# Antibody contacts with a MafI family immunity protein

The target was a MafI family immunity protein from Pseudomonas sp. M47T1.

Target sequence: MTVYDKIVLTFGRKFEGRLLPEILEGAMNYVGHGEARLAFEILCDHIAEHDVVITLAEYNEAIILAEEMGSNFEELPFVYIRKNLVVD

Starting antibody Fv, each chain numbered sequentially: VH: EVQLLESGGGLVRPGGSLRLSCAASEFTDIILRMVWVRQAPGKGLEWVSAITVLSGKIYYADSVKSRFTISRDNSKNTLYLQMNSLRAEDTAVYYCARLEVSETGMLLLWGRGTLVTVSS VL: QSVLTQPPSVSAAPGQKVAVSCSGSSSDIEYQAVSWYQQLPGTAPKLLIYDSSKRRSGIPDRFSGSKSGTSATLGITGLQTGDEADYYCGTVDYTSGLNVFGGGTRLTVL

Here is the predicted structure of the unmutated complex.
């Protein structure tokens, strides 16, 4: 298990109860196949697609993780994720 | 209780070089970035350089580009700052800091600092 | 030149309360987690508050953080002479991932 794997699993775990288990598990299964960055990107897509309520801390963590993993920020759905952001 | 310990500071003439090191006393957390921040006497905090741990991206403040080189030793998780062509305005306490992630959030944690004095 | 603006100084008597402000743009404050650092004379900065309002373990609850719009605030109640320090706000610029600091505020306890 790489550091990438640990980071993505830890972040994904925060969404238990806010995403259906099968949807969350479907994204996180890519970690076990050495595809932690893809798992993270799919998770972000699910957060946006399912209108998940997200905290500012989680939103900022996702942005930093995208940069750390070398994801293309402009191809990620942060504009849509931001619409359900709880700021306080 | 993790502590960051900087070393390598000292007195150097303009045009000289120094190499700073930063080591951790213990290491168990997930670290996303390692950072150098400096503080000139009587002044505020100034970001100097950063390295992302996972992707290895390196950033420098414009004031130090081409003169300073950040690096890390993968096996020892030690951060370095090679400082060349030093100038009087580089005189400062240099702090090592690291951005850590946990289930509670992201935290920037600081070392104790090492003094660099550039003077004739 | 900091993109985060803090007053240069604040003061209050022992036992009283004080607020330290930190203002910036939406991209620097509103959409960022704000941290607060205490720097006692002759020492390194120490993290007090992260995620805009969470206290680091071991920090007394008389220190608090809040954020509204493009302004963040560090509140200190029950002031003690040992609270005299410089206080810095900080964020991470989401476009570069780099640390950004305010200019600092000197707290004097009179």
């Amino acid at each position: 298990m790489t550091v990438y794997d640990k980071i993505v699993l830890t972040f994904g775990r925060k969404f238990e109860g806010r995403l259906l288990p099968e949807i969350l598990e479907g994204a996180m299964n890519y970690v076990g196949h050495g595809e932690a960055r893809l798992a993270f990107e799919i998770l972000c897509d699910h957060i946006a697609e399912h209108d998940v309520v997200i905290t500012l801390a989680e939103y900022n963590e996702a942005i930093i993780l995208a940069e750390e993993m070398g994801s293309n920020f402009e191809e990620l759905p942060f504009v849509y994720i931001r619409k359900n952001l709880v700021v306080d | 209780e993790v502590q960051l310990l900087e070393s390598g500071g000292g007195l150097v003439r303009p045009g000289g070089s120094l190499r700073l090191s930063c080591a951790a006393s213990e290491f168990t957390d997930i670290i996303l970035r390692m950072v150098w921040v400096r503080q000139a006497p009587g002044k505020g905090l100034e970001w100097v350089s950063a390295i992302t741990v996972l992707s290895g991206k390196i950033y420098y403040a414009d004031s130090v580009k081409s003169r300073f080189t950040i690096s890390r030793d993968n096996s020892k998780n030690t951060l370095y700052l090679q400082m060349n062509s030093l100038r009087a305005e580089d005189t400062a306490v240099y702090y090592c800091a690291r951005l850590e992630v946990s289930e509670t959030g992201m935290l920037l944690l600081w070392g104790r600092g090492t003094l660099v004095t550039v003077s004739s | 030149q900091s993109v985060l603006t803090q007053p240069p100084s604040v003061s209050a008597a022992p036992g009283q309360k004080v607020a330290v402000s930190c203002s910036g743009s939406s991209s620097d404050i509103e959409y960022q987690a704000v941290s607060w650092y205490q720097q006692l004379p002759g020492t390194a900065p120490k993290l007090l508050i992260y995620d805009s309002s969470k206290r680091r373990s071991g920090i007394p609850d008389r220190f608090s953080g809040s954020k509204s719009g493009t302004s963040a605030t560090l509140g200190i109640t029950g002031l003690q002479t040992g609270d005299e320090a410089d206080y810095y706000c900080g964020t991470v610029d989401y476009t570069s991932g780099l640390n950004v600091f305010g200019g600092g505020t000197r707290l004097t306890v009179l």

All structures and outcomes here were computed, and none was tested experimentally.

## CDR-L1 and the heavy-chain loops

The first mutant combined heavy-chain V to L at position 101 (CDR-H3) with light-chain A to V at position 33 (CDR-L1). The valine had only grazed target E61, and the alanine target L56 and N60. The pair appeared to boost predicted binding greatly, and the mutant became the template, the design on which further mutations were made. Heavy-chain L101 reached target I7, light-chain V33 settled against target L56, A57 and N60, and the light-chain Y31 backbone hydrogen-bonded to target N60. Slightly larger nonpolar side chains probably filled gaps, although their contributions were not separated.

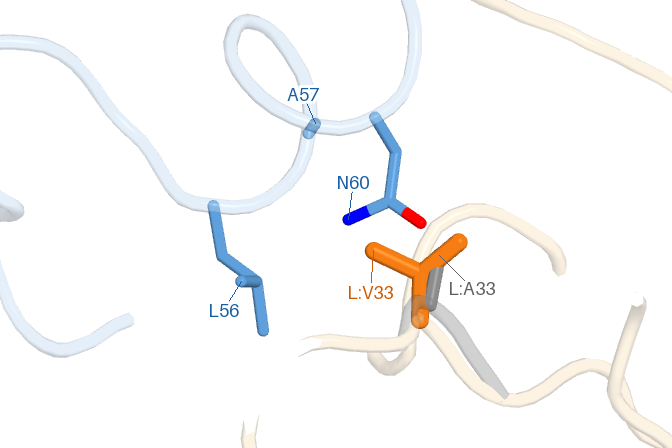
Light-chain A to V at position 33 beside target L56, A57 and N60, with the old side chain gray, the new one orange and target residues blue. Only one of the repeated predictions is pictured each time, with dashes for its possible hydrogen bonds; the discussion ignores those that don't recur across predictions.

Next came heavy-chain S to T at position 55 (CDR-H2) and light-chain V to F at position 33. The serine had lain against target E68 and hydrogen-bonded to the E67 backbone, while the valine held its new contacts. When these mutations were modeled, the complex was greatly destabilized, and no reliable binding mode emerged. Either addition of bulk may have crowded a close fit.

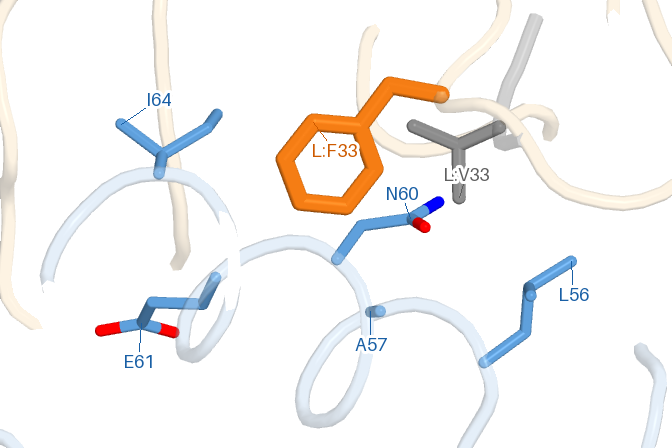
Light-chain V to F at position 33 near target L56, A57 and N60.

Heavy-chain R to K at position 33, V to D at position 53 and Y to K at position 59 accompanied light-chain Y to L at position 31. The original heavy-chain residues had bound target E67 (arginine and tyrosine) and E68 (the valine backbone), and the light-chain tyrosine had touched target N60, R82 and L85. This binder was predicted to bind more weakly than the template. The backbone hydrogen bonds survived, but neither lysine engaged target E67 firmly and the leucine missed L85. These losses together may have accounted for the decline.

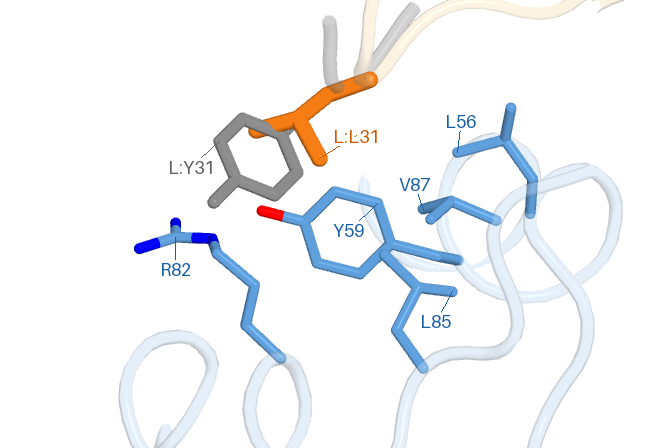
Light-chain Y to L at position 31 near target L56, R82 and L85.

Heavy-chain L to V at position 32, L to A at position 54 and L to E at position 99 were combined with light-chain Y to W at position 31. Heavy-chain L32 and L99 had touched target I64, and heavy-chain L54 had covered target V3, Y4, I7 and E68; the tyrosine had met target N60, R82 and L85. According to the prediction, this variant bound far worse than the template. The valine and glutamate disengaged, the alanine kept only marginal contact, and the tryptophan retained target R82 and L85. New polar contacts elsewhere apparently could not replace the lost nonpolar packing.

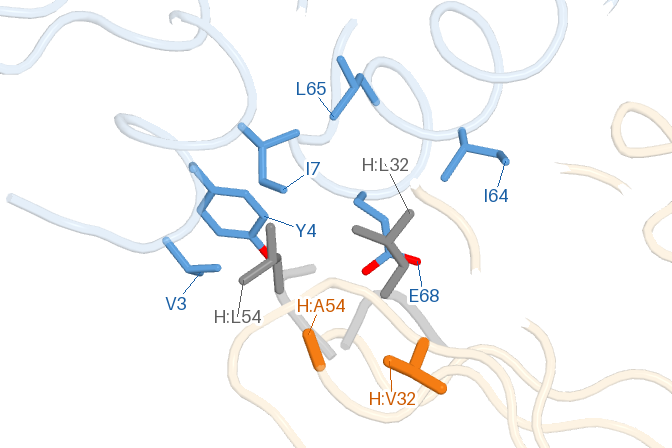
Heavy-chain L to A at position 54 and L to V at position 32 near target Y4, I7, I64 and E68.

Light-chain I to L at position 29 and Q to R at position 32 altered CDR-L1. The isoleucine had made no lasting target contact, and the glutamine had brushed target L56 and N60. The pair appeared to improve predicted binding, and this mutant became the template. Neither new side chain gained contacts, but the light-chain V33 backbone hydrogen-bonded to target N60 and heavy-chain E103 formed a salt bridge with target R13. The benefit may therefore have come indirectly, through loop positioning.

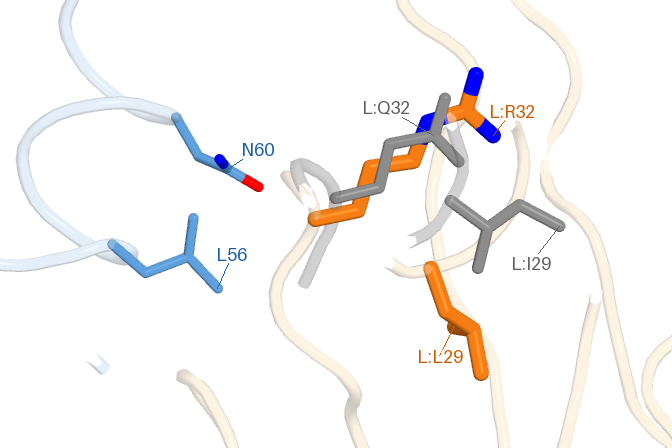
Light-chain Q to R at position 32 and I to L at position 29, with target L56 and N60.

## The helix from target A57 to E68

Heavy-chain T to S at position 52 was paired with light-chain Y to F at position 94 (CDR-L3). The threonine had skimmed target E67 and E68; the tyrosine had rested on target N60, I63 and I64, hydrogen-bonding to N60. When both were modeled, the stability of the complex was essentially unaffected, and the template was kept. The serine hydrogen-bonded to target E68, while the phenylalanine preserved the ring contacts without the hydrogen bond. The tyrosine hydroxyl was either dispensable or compensated for.

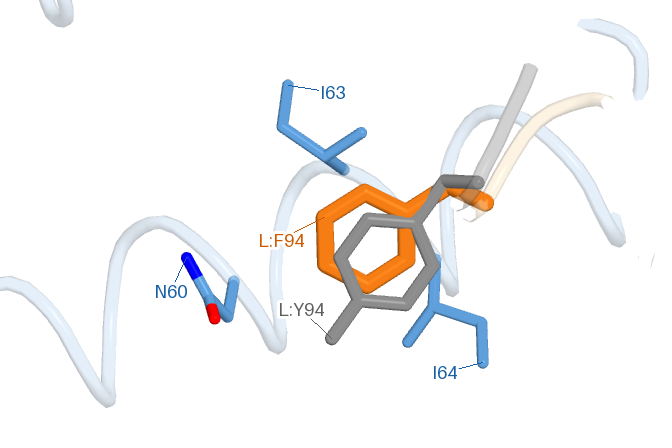
Light-chain Y to F at position 94 beside target N60, I63 and I64.

Heavy-chain R to M at position 33 and Y to W at position 59 replaced a salt bridge partner and a hydrogen bond partner of target E67; the arginine had also touched I64. This binder was predicted to bind about as strongly as the template, which was retained. Both E67 interactions disappeared, while heavy-chain L101 gained contact with target I7. The E67 interactions thus seemed nonessential, perhaps because water competes for exposed polar groups.

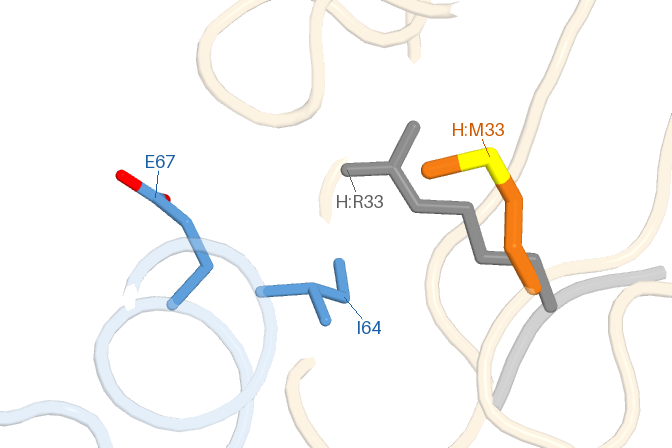
Heavy-chain R to M at position 33 near target I64 and E67.

Heavy-chain L to F at position 54, where leucine had covered target V3, Y4, I7 and E68, was combined with light-chain Y to F at position 94, facing target N60, I63 and I64. According to the prediction, this variant bound much like the template and did not replace it. Heavy-chain F54 kept all but the I7 contact, suggesting that a ring could substitute for leucine. Light-chain F94 disengaged this time, at no evident cost.

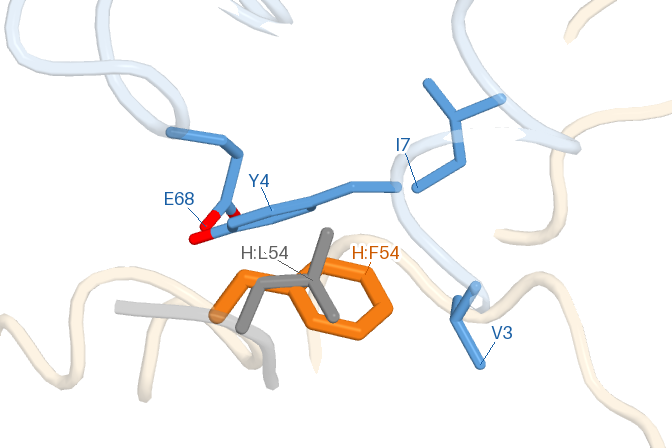
Heavy-chain L to F at position 54 beside target V3, Y4, I7 and E68.

Light-chain V to S at position 33 accompanied light-chain D to T at position 51 (CDR-L2). The valine had lain against target L56, A57 and N60, and the aspartate against A57, close to the similarly charged E61. The pair appeared to compromise predicted binding. The charge conflict vanished and hydrogen bonds to target D88 formed, but the serine kept only the backbone bond among valine's contacts, and heavy-chain E103 lost target R13. The missing nonpolar contact plausibly outweighed the gains.

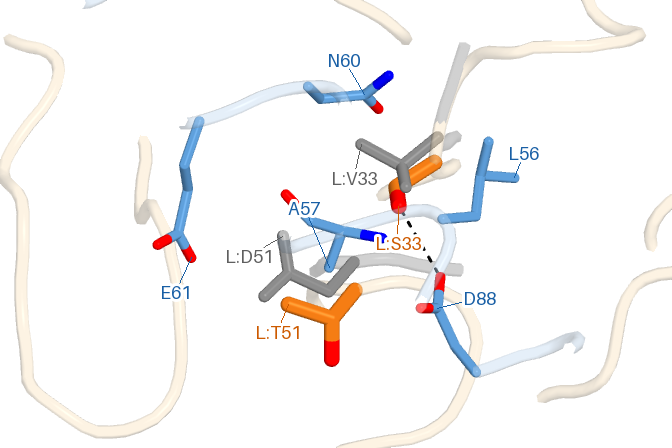
Light-chain V to S at position 33 and D to T at position 51 near target L56, A57, N60, E61 and D88.

Heavy-chain S to D at position 55, whose backbone had hydrogen-bonded to target E68, was paired with light-chain D to I at position 51, beside target A57 and E61. When these were modeled, the complex was strongly destabilized. The isoleucine still touched target A57, but heavy-chain D55 lost the hydrogen bond and placed a negative charge against target E68. Repulsion was a likely contributor, although the earlier threonine mutant suggested that space there might also be limited.

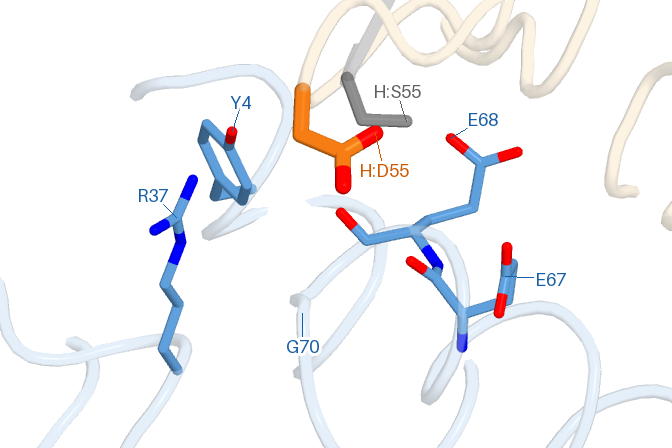
Heavy-chain S to D at position 55 near target E67 and E68.

## The surface around target I7 and I64

Heavy-chain L to V at position 54 and L to G at position 101 joined light-chain R to Y at position 32 and V to P at position 33. The leucines had contacted the target V3, Y4, I7 and E68 patch and target E61, respectively; the light-chain pair had faced target L56 and N60. This binder was predicted to bind far more weakly than the template and could not be placed reliably. Shorter side chains probably weakened packing, and proline lacks the backbone NH that can donate a hydrogen bond, but no single cause was isolated.

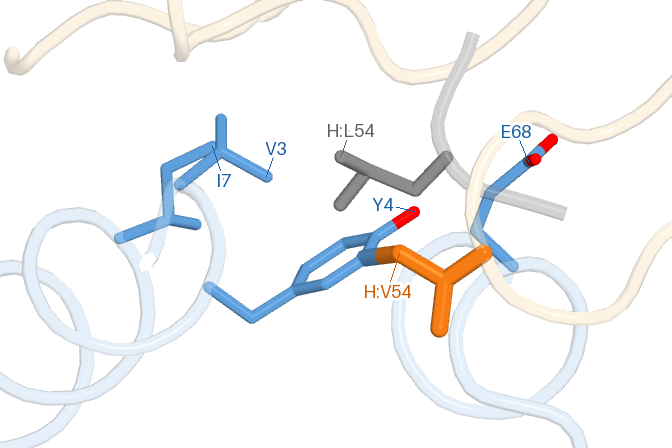
Heavy-chain L to V at position 54 near target V3, Y4, I7 and E68.

The next mutant carried heavy-chain L to E at position 32 (CDR-H1) and G to N at position 105. The leucine had bridged target I7 and I64, while the glycine had grazed target K14 and E61. According to the prediction, this variant bound worse than the template. The glutamate only brushed target E68 and the asparagine K14, and CDR-H3 lost contacts with target R13 and N60. A carboxylate was probably ill suited to lie between isoleucines.

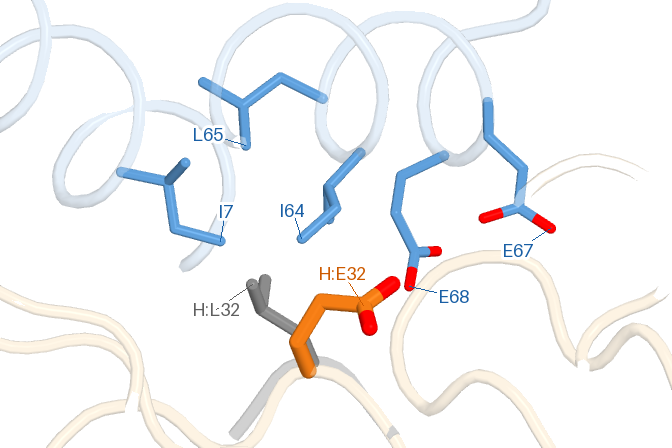
Heavy-chain L to E at position 32 near target I7, I64 and E68.

Heavy-chain L to G at position 32 removed the same bridging side chain, alongside heavy-chain Y to W at position 59, the hydrogen bond partner of target E67. The pair appeared to weaken predicted binding. The tryptophan leaned on target E67, the glycine lost both isoleucines, and heavy-chain I30 and L54 left target I7 as heavy-chain I31 moved in. Because tryptophan had been tolerated earlier, the glycine was the likelier cause.

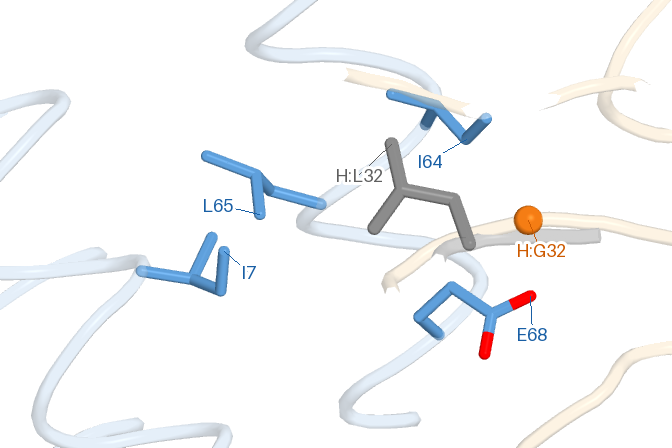
Heavy-chain L to G at position 32 near target I7, I64 and E68.

Heavy-chain L to I at position 32, again between target I7 and I64, came with heavy-chain K to N at position 57, which had only skimmed target E67. When these were modeled, the stability of the complex changed little, and the template stayed. The isoleucine touched both target residues more lightly, and the asparagine remained peripheral. Retaining leucine's size and nonpolar character apparently sufficed.

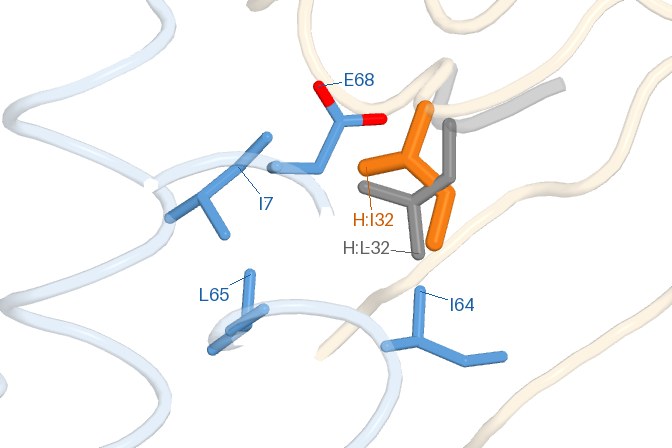
Heavy-chain L to I at position 32 near target I7, I64 and E68.

Heavy-chain I to L at position 30 and T to S at position 52 were combined with light-chain Y to F at position 94 and T to S at position 95. The original residues had met target K6 and I7, E67 and E68, N60, I63 and I64, and F73, respectively. This binder was predicted to bind more strongly than the template and replaced it. Heavy-chain L30 and light-chain F94 preserved the packing, light-chain S95 loosened from target F73, heavy-chain S52 hydrogen-bonded to target E68, and heavy-chain D29 settled against target V3 and K6. Since heavy-chain S52 and light-chain F94 had been neutral together, the gain probably required at least one of the other mutations.

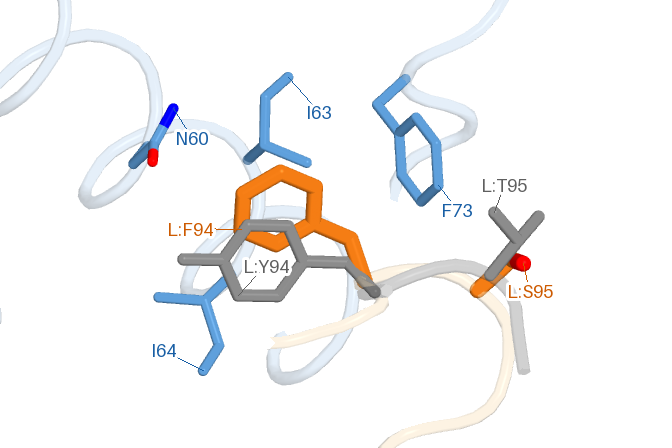
Light-chain Y to F at position 94 and T to S at position 95 beside target N60, I63, I64 and F73.

Heavy-chain L to V at position 32, L to D at position 101 and E to D at position 103 accompanied light-chain R to S at position 32. The leucines had shared target I7, with heavy-chain L32 also touching target I64 and heavy-chain L101 target T10 and E61. The glutamate backbone had bound target K14, and the arginine had been peripheral. According to the prediction, this variant bound far worse than the template. Heavy-chain D101 faced target E61 and lost I7 and T10, the valine lost I64, and heavy-chain D103 lost the K14 bond. Repulsion and reduced packing probably acted together.

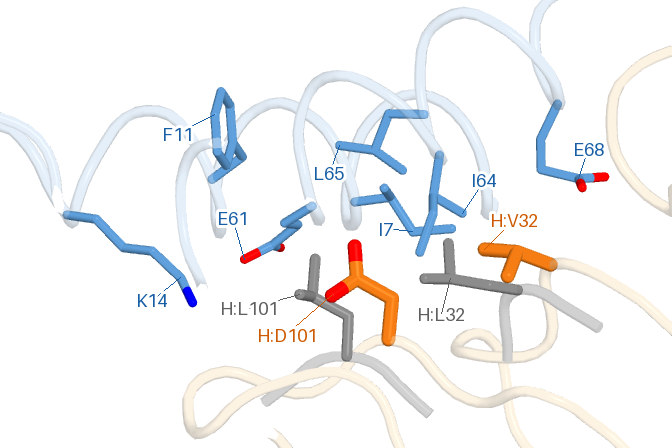
Heavy-chain L to D at position 101 and L to V at position 32 near target I7, E61, I64 and E68.

Heavy-chain D to E at position 29 was paired with heavy-chain L to F at position 101. The aspartate had touched target V3 and formed a salt bridge with K6, and the leucine had contacted target I7, T10 and E61. The pair appeared neutral for predicted binding and was not carried forward. The salt bridge persisted and the ring also reached target F11 and K14, but heavy-chain S102 lost its backbone bond to K14. Gains and losses may have cancelled.

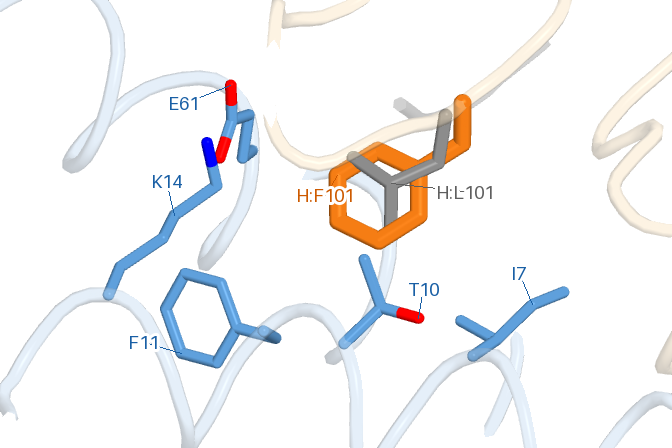
Heavy-chain L to F at position 101 beside target I7, T10, F11, K14 and E61.

Heavy-chain I to W at position 31, R to D at position 33 and L to W at position 54 were combined with light-chain D to M at position 51. The isoleucine had grazed target I7, the arginine had touched I64 and formed a salt bridge with E68, the leucine had covered V3, Y4, I7 and E68, and the aspartate had rested on A57. When these were modeled, the complex was severely destabilized, with no dependable arrangement. Oversized tryptophans and a charge reversal near target E68 were both plausible causes.

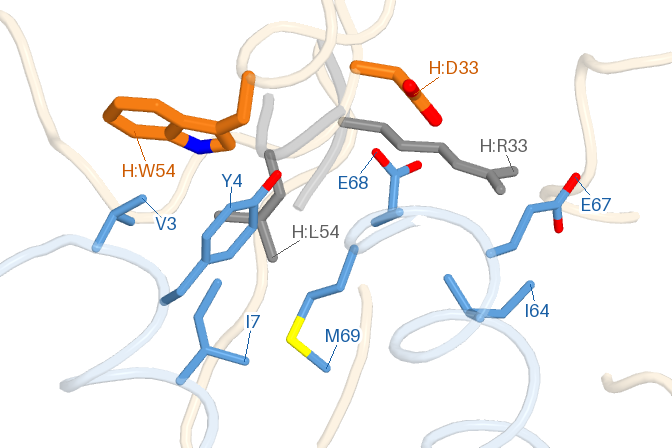
Heavy-chain L to W at position 54 and R to D at position 33 near target Y4, I7, E67 and E68.

## The interface as a whole

The best design carried heavy-chain L30, S52 and L101 and light-chain L29, R32, V33, F94 and S95. It was predicted to bind far better than the starting antibody, through a confidently modeled interface.

Final sequence: VH: EVQLLESGGGLVRPGGSLRLSCAASEFTDLILRMVWVRQAPGKGLEWVSAISVLSGKIYYADSVKSRFTISRDNSKNTLYLQMNSLRAEDTAVYYCARLELSETGMLLLWGRGTLVTVSS VL: QSVLTQPPSVSAAPGQKVAVSCSGSSSDLEYRVVSWYQQLPGTAPKLLIYDSSKRRSGIPDRFSGSKSGTSATLGITGLQTGDEADYYCGTVDFSSGLNVFGGGTRLTVL

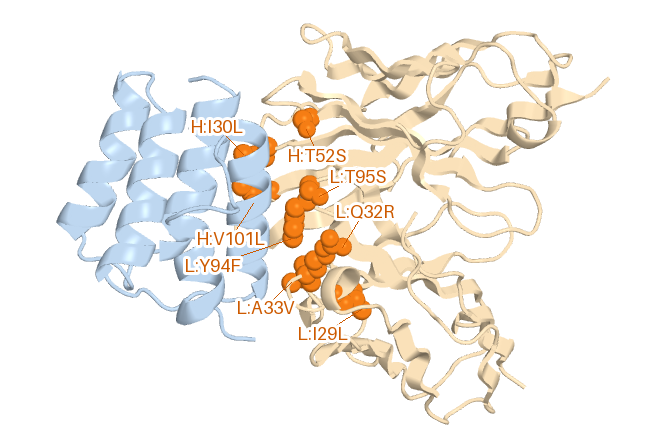
The final complex, with the target pale blue, the binder pale orange and side chains that differ from the start as orange spheres.

The predictions favored nonpolar side chains around target I7 and I64: leucine at heavy-chain position 30, leucine or isoleucine at 32, and leucine or phenylalanine at 54 and 101. On the light chain, they favored a compact valine at position 33 against target L56, A57 and N60, and accepted either phenylalanine or tyrosine at 94, beside target I63. Backbone hydrogen bonds to target K14 and N60, an acid facing K6 and small serines beside E68 completed the modeled interface, whereas side-chain bonds to E67 seemed dispensable.

The predictions disfavored mutants that shortened the central leucines, placed new acids near target E61 or E68, or added bulk at heavy-chain position 55 and light-chain position 33. Light-chain D51 was an exception to the caution on charge, since no mutant replacing it improved on its template. Because mutations always came in groups, these preferences remained inferences.